# Recognition of SoxR by a helical minibinder

A lone tyrosine, set on a β-strand among polar, charged and aliphatic neighbours, marked the site studied here on SoxR, a transcriptional regulator of sulfur oxidation from Alphaproteobacteria. Facing it was a three-helix minibinder of 73 residues.

Target sequence, possibly a single domain of the protein: MGGYLALPDGQSLDHGEPQHTDRPAVEDALLPTSALCHEDLQTEARAAADFLKAMGHEGRLLMLYHLCERDCSVTELEKLILSRQAAVSQQLARLRHEKLVTTRREGNQIIYSLADERVREAVLLMQRMFRQPKF

Starting binder: MKTLAEELAEQIDEFEQADPEDPGFDPEEVLITLYNLGELLEAGKFEVDEELRARFEKALKRLRELEAKAKAQ

This is the structural model for those sequences.
Amino acid sequence: MGGYLALPDGQSLDHGEPQHTDRPAVEDALLPTSALCHEDLQTEARAAADFLKAMGHEGRLLMLYHLCERDCSVTELEKLILSRQAAVSQQLARLRHEKLVTTRREGNQIIYSLADERVREAVLLMQRMFRQPKF
Amino acid sequence: MKTLAEELAEQIDEFEQADPEDPGFDPEEVLITLYNLGELLEAGKFEVDEELRARFEKALKRLRELEAKAKAQ
Repeated sequence: MGGYLALPDGQSLDHGEPQHTDRPAVEDALLPTSALCHEDLQTEARAAADFLKAMGHEGRLLMLYHLCERDCSVTELEKLILSRQAAVSQQLARLRHEKLVTTRREGNQIIYSLADERVREAVLLMQRMFRQPKF
Repeated sequence: MKTLAEELAEQIDEFEQADPEDPGFDPEEVLITLYNLGELLEAGKFEVDEELRARFEKALKRLRELEAKAKAQ
């Protein structure tokens, strides 16, 4: 591990240290930064991978593209996506469970929205990367 | 593969048999699914026989009653 402890308060006063010069005594007491950064990167990579897995389906991406433009009911999304009707309801449930969309009820309809700006930014990036220019 | 009518029947079964005290029961997901399937049914995206239609209408009525009771405390 080569682990070091991160110290919240800045433990020391500089200056009393002999030849270890920079910030020597505090540095020796700290957990290794690389070990902490590695664990943080693993946690972030897992979250990002789960996010990408939730988006990694053509039908779900198409629904997210349309939700970038406006909030939609299930029938609006069904009209915009191909006609596998059970798949639309099931894919929306998957997106809701993975927290890529949220819902609100308006009368007898459920209205879907993108969950947050992170989702919008990711969807817009995908659109920009794969959209051909128009002249 | 499961049709929309089959999914509706299963969701109604789950709703009718649900024990509200069961910690595994998630009524919000059932509610959302029933409203979605109801919207698709009203839009003509699938068809149901008369028995399933009556069961669905009864489930919706019960759902609305439960919501009204919760608001009234």

Every structure and every effect on binding described here was predicted by computation, and none was measured. In each round a script mutated the current lead, the best design up to that point. Mutations always refer to the binder.

## Round 1: N36A

Predicted affinity fell with N36A, so the starting design remained the current lead. On the binder's second helix, N36 had rested against target V74 and hydrogen-bonded to the target's tyrosine, Y112. Alanine cannot make that bond, which may be why the variant could not be placed reliably.

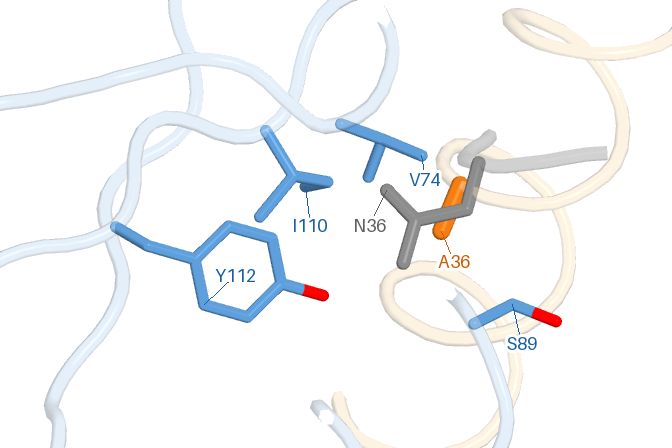
N36A is shown beside target V74, S89, I110 and Y112, with the old side chain gray, the new one orange and the target's residues blue. Here and below, any dashes link polar atoms that lie close in one sampled model; the text counts only contacts that most of the models share.

## Round 2: E7L and F46M

E7L with F46M underperformed in silico and was dropped. Binder E7, on the first helix, had only grazed target S89 and Q90, while F46, in a loop, had no lasting contact. The variant's binding mode was uncertain, and such sparse contacts did not explain the loss.

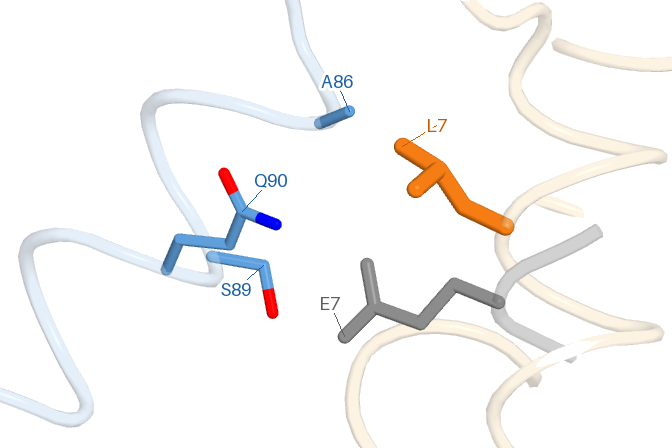
E7L is shown with target A86, S89 and Q90.

## Round 3: L4Y and E7Q

L4Y with E7Q outperformed the starting design in silico and became the current lead. On the first helix, L4 had lain against target Q85 and A86, and Y4 kept the A86 contact. Where E7 had merely brushed the surface, Q7 hydrogen-bonded to the backbone of target A86 and leaned on Q90. An amide can donate a hydrogen bond where a carboxylate cannot, a plausible advantage, though neither mutation was tried alone.

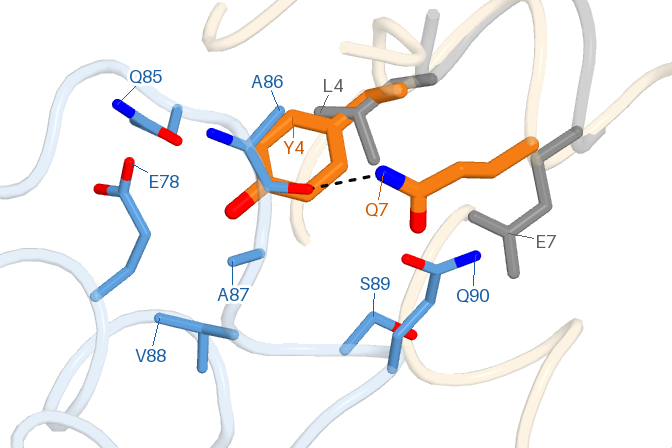
L4Y and E7Q are shown with target E78 and the stretch from Q85 to Q90.

## Round 4: L37Y and K45R

With L37Y and K45R, predicted affinity rose, and both were carried forward. On the second helix, the larger Y37 settled against target S89, which leucine had scarcely reached. In the following loop, R45 preserved lysine's salt bridge to target E78.

Binder N36 also gained a hydrogen bond to target S89, and binder E39 one to the backbone of target T75, while binder L40 lost touch with E78. The pair may have seated the helix better.

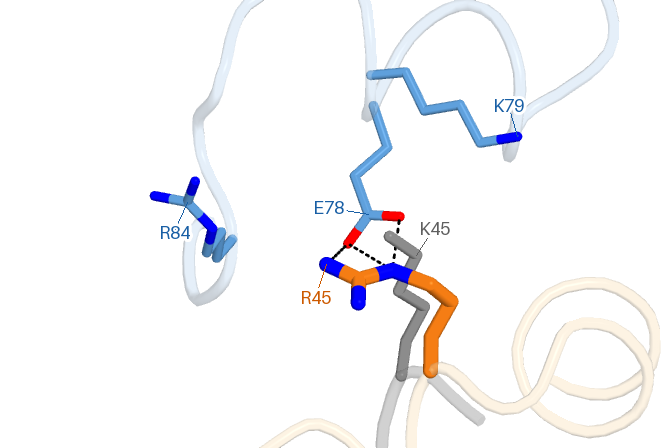
K45R is shown with target E78, K79 and R84.

## Round 5: Q7F and E39Y

Q7F with E39Y was strongly disfavored by the calculation and discarded. Binder Q7 by then only skimmed target Q85 to A87. E39, on the second helix, had hydrogen-bonded to target S73 and to the side chain and backbone of T75, while lying against V74 and Q109. No dependable complex emerged. Loss of that network seemed the likelier cause, although Q7F could have contributed.

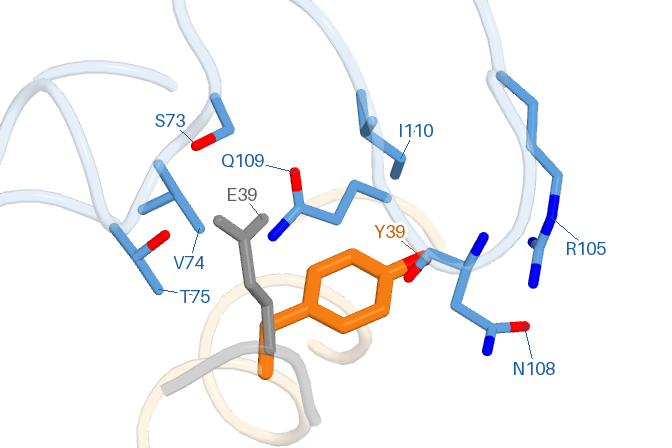
E39Y is shown with target S73, V74, T75 and Q109.

## Round 6: E28W and E29Y

Predicted binding was weaker with E28W and E29Y, and neither was kept. Both glutamates, on the second helix, had formed salt bridges with target R96. W28 instead lay against target R105, and Y29 against R96. Binder Y35 also lost target N108, and binder N36 its bond to S89. Aromatic rings can stack on arginine, but here they apparently did not make up for the lost charge pairing.

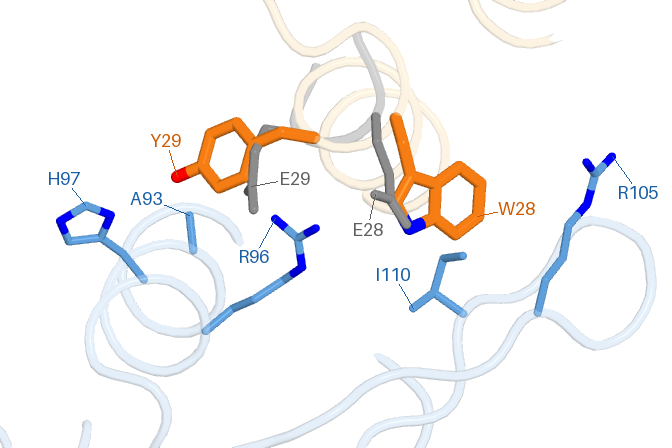
E28W and E29Y are shown with target R96, H97 and R105.

## Round 7: E29Y and E67Y

E29Y with E67Y was expected to hurt binding greatly, leaving the current lead unchanged. Position 29 traded its salt bridge to target R96 for contact with A93 and H97. On the third helix, E67 had paired with target R105, whereas Y67 found no steady partner. Binder I32 and Y35 lost contact with target I110 and N108, respectively. Withdrawing acidic partners from both arginines probably contributed to the size of the drop.

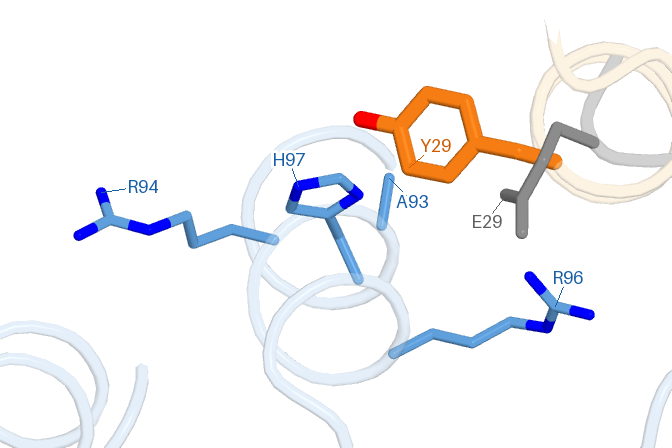
E29Y is shown with target A93, R94, R96 and H97.

## Round 8: L40E

Predicted affinity fell sharply with L40E, which was rejected. The leucine, on the second helix, had covered target V74 and T75, and the variant had no well-defined placement. A carboxylate there would probably pay to shed water beside the valine, and might also be repelled by target E78.

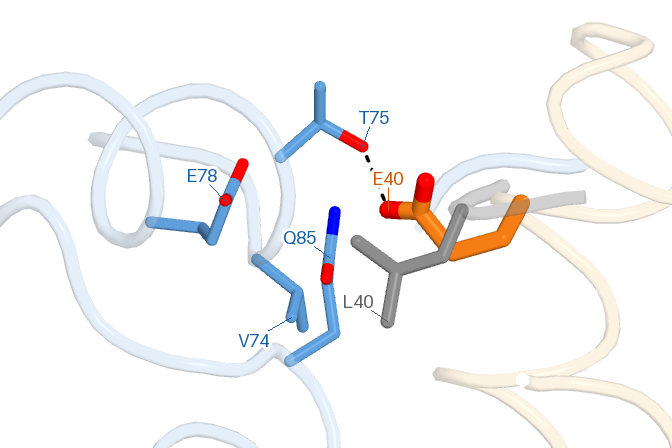
L40E is shown with target V74, T75, E78 and Q85.

## Round 9: Y4L and R45K

Restoring the original residues through Y4L and R45K weakened predicted binding, so Y4 and R45 stayed. In the current lead, Y4 touched and hydrogen-bonded to target E78, whereas L4 hardly reached A86. K45 retained the salt bridge to E78. Among other shifts, binder N36 lost its bond to target S89 and binder T33 gained one to target R96. The missing tyrosine hydroxyl offered one explanation, but the two mutations could not be separated.

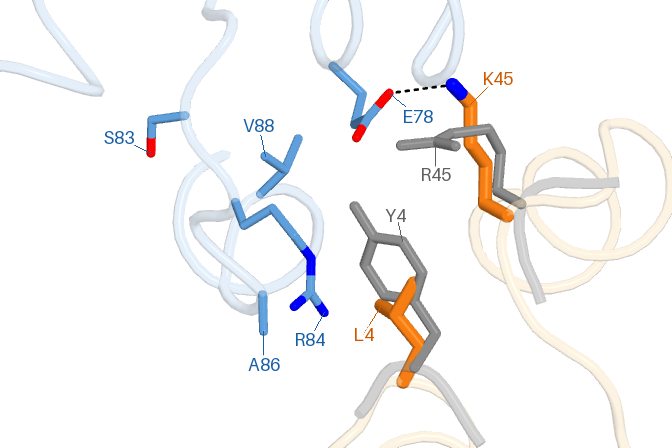
Y4L and R45K are shown with target E78, R84 and A86.

## Round 10: E39V

E39V underperformed by a wide margin in silico and was set aside. Glutamate's hydrogen bonds to target S73 and T75 vanished, leaving valine in glancing contact with T75, N108 and Q109. The short, nonpolar side chain appeared to lack both the reach and the acceptor atoms for this hydroxyl-lined patch.

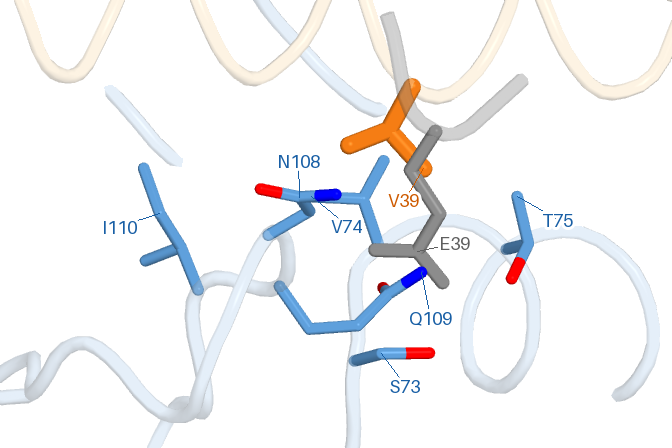
E39V is shown with target S73, T75, N108 and Q109.

## Round 11: N36M and R45A

N36M with R45A made predicted binding much weaker, and the current lead stood. Binder N36 had hydrogen-bonded to target S89 and Y112, and R45 had paired with target E78. The variant could not be positioned with confidence, plausibly because neither replacement could reproduce those polar interactions.

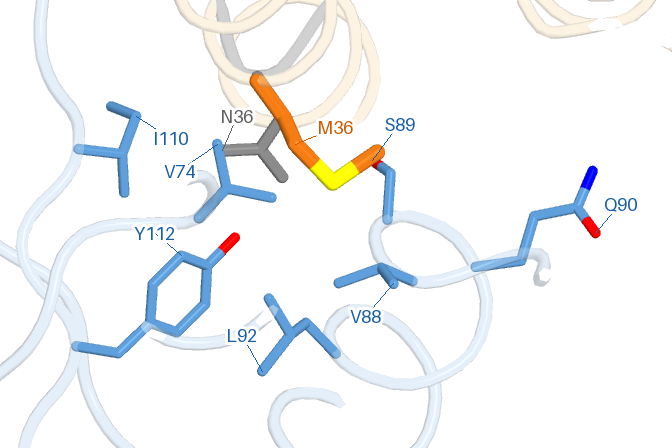
N36M, with the variant laid onto the earlier design's pose, is shown with target V74, S89, L92 and Y112.

## Round 12: E39N

The calculation disfavored E39N, and glutamate was retained. Asparagine still touched target V74 and Q109 but made no hydrogen bond to S73 or T75. Polarity alone seemed insufficient in a side chain that was shorter and uncharged.

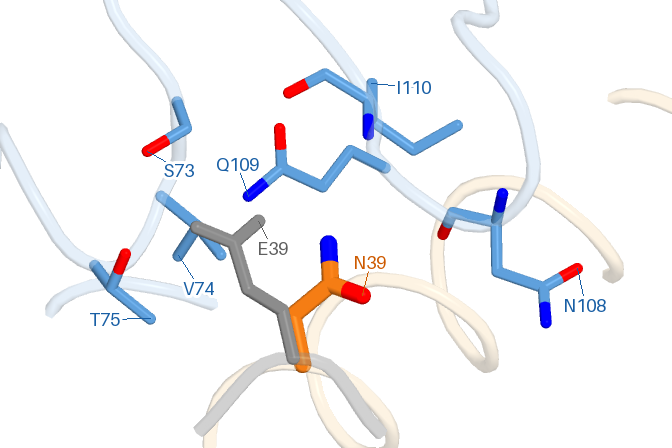
E39N is shown with target S73, V74, T75 and Q109.

## Round 13: M1K and E39F

With M1K and E39F, predicted affinity fell steeply, and both were dropped. At the binder's N-terminus, K1 only grazed target Q85, where methionine had rested. F39 lay against target V74, N108, Q109 and I110 without glutamate's hydrogen bonds. The binder shifted, drawing its Y35 off target R105 and N108 and loosening its N36 against Y112. Nonpolar contact appeared a poor substitute for the polar network, although M1K's share was unknown.

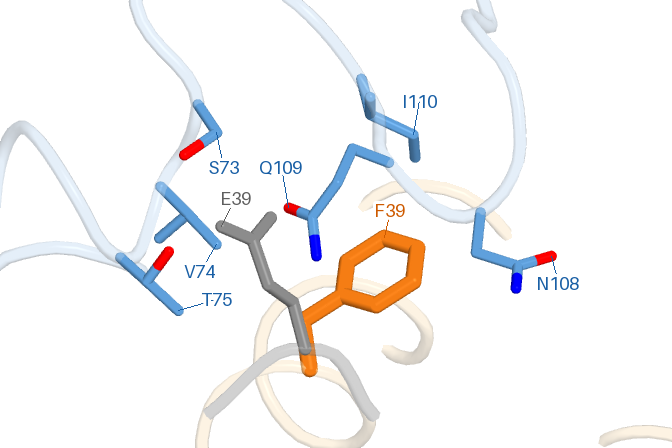
E39F is shown with target V74, N108, Q109 and I110.

## Round 14: E39N and R45S

E39N with R45S was expected to hurt binding and was not adopted. N39 found a hydrogen bond to the backbone of target N108 but again missed S73 and T75. S45 replaced the salt bridge to target E78 with a hydrogen bond. Binder L40 and A43 gained contact with target E78 and T75, respectively, apparently too little to offset the lost interactions.

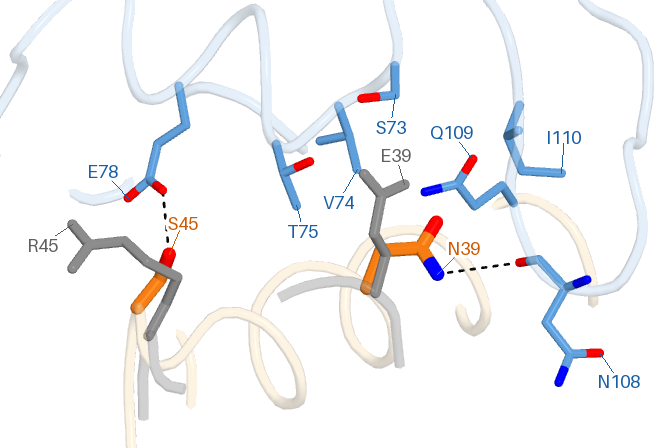
E39N and R45S are shown with target S73, T75, E78 and N108.

## Round 15: N36D

N36D was favored by the calculation and joined the current lead. Aspartate kept asparagine's contact with target V74 and its hydrogen bond to Y112, gave up the bond to S89, and added a salt bridge to R96. Binder T33 also bonded to R96, as it had in some disfavored variants. The gain therefore most likely came from adding a complementary charge with almost no change of shape.

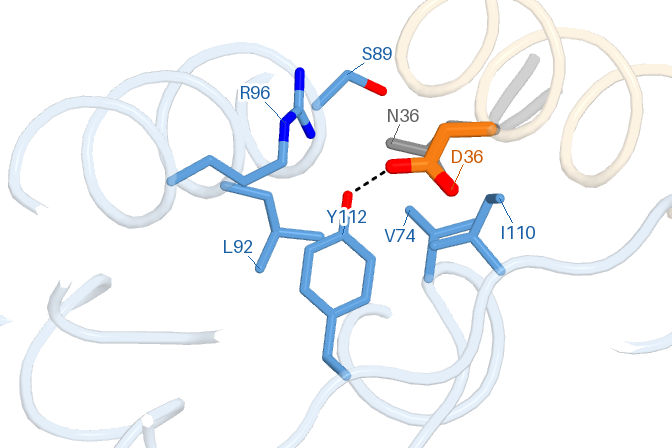
N36D is shown with target V74, S89, R96 and Y112.

## Round 16: Y4L and E29D

Y4L with E29D underperformed the current lead in silico and was not kept. L4 still touched target A86 but lost tyrosine's contact and hydrogen bond with E78, and binder M1 left target Q85. D29 maintained the salt bridge to target R96 and added a hydrogen bond to H97. As in round 9, the contacts implicated Y4L without isolating it.

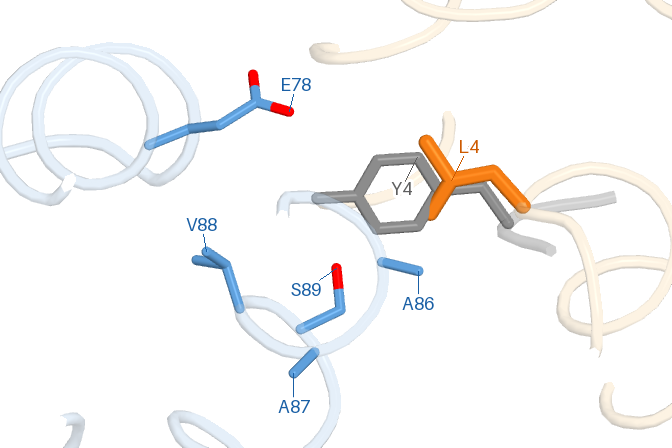
Y4L is shown with target E78, A86 and V88.

## Round 17: E39W

Predicted binding was far weaker with E39W, which was discarded. Binder E39 had hydrogen-bonded to target S73, T75 and Q109, and the tryptophan variant gave no trustworthy bound structure. The bulky indole presumably could not stand in for a carboxylate that accepted those bonds.

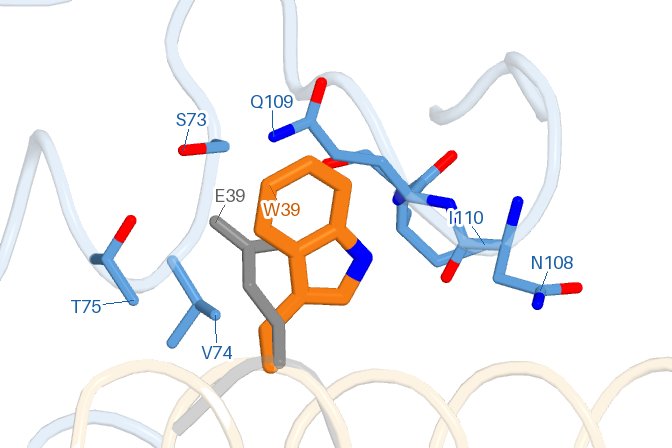
E39W, with the variant laid onto the earlier design's pose, is shown with target S73, V74, T75 and Q109.

## The final design

The best design was that of round 15, carrying L4Y, E7Q, N36D, L37Y and K45R. Its predicted binding was far stronger than that of the starting design, and its interface was modelled with confidence.

Final binder: MKTYAEQLAEQIDEFEQADPEDPGFDPEEVLITLYDYGELLEAGRFEVDEELRARFEKALKRLRELEAKAKAQ

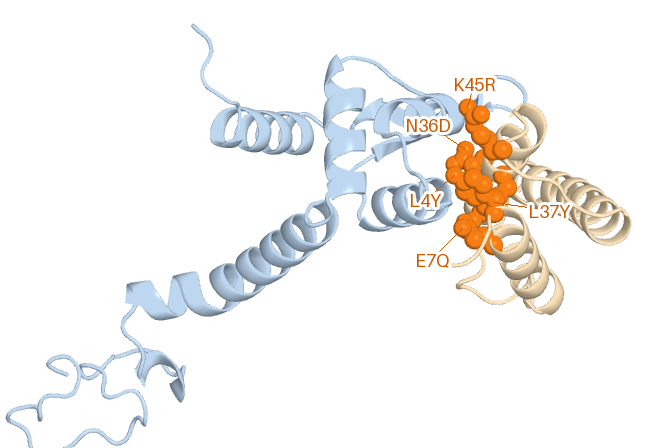
The whole final complex is shown with the target pale blue, the binder pale orange and the side chains that differ from the start as orange spheres.

## What SoxR wanted from a binder

The predictions favored an interface centred on an acidic second helix. The clearest preference was for glutamate at binder position 39, bonded to target S73, T75 and Q109. At position 36, aspartate was preferred to asparagine, engaging both Y112 and R96 of the target. Beside these acids, binder L40 covered target V74 and T75, while I32 and Y35, never mutated, lay against target I110.

Paired mutations gave less direct support for the surrounding positions. Favored designs placed glutamates at 29 and 67 opposite target R96 and R105, tyrosine at 4 and arginine at 45 beside target E78, glutamine at 7 near target A86, and tyrosine at 37 on target S89.

The calculations disfavored aromatic or shorter residues at 39, nonpolar residues at 36, glutamate at 40, and variants that exchanged the arginine-facing acids for aromatic rings. Across this largely polar site, predicted binding generally followed matched charges and well-placed hydrogen bonds more than added bulk.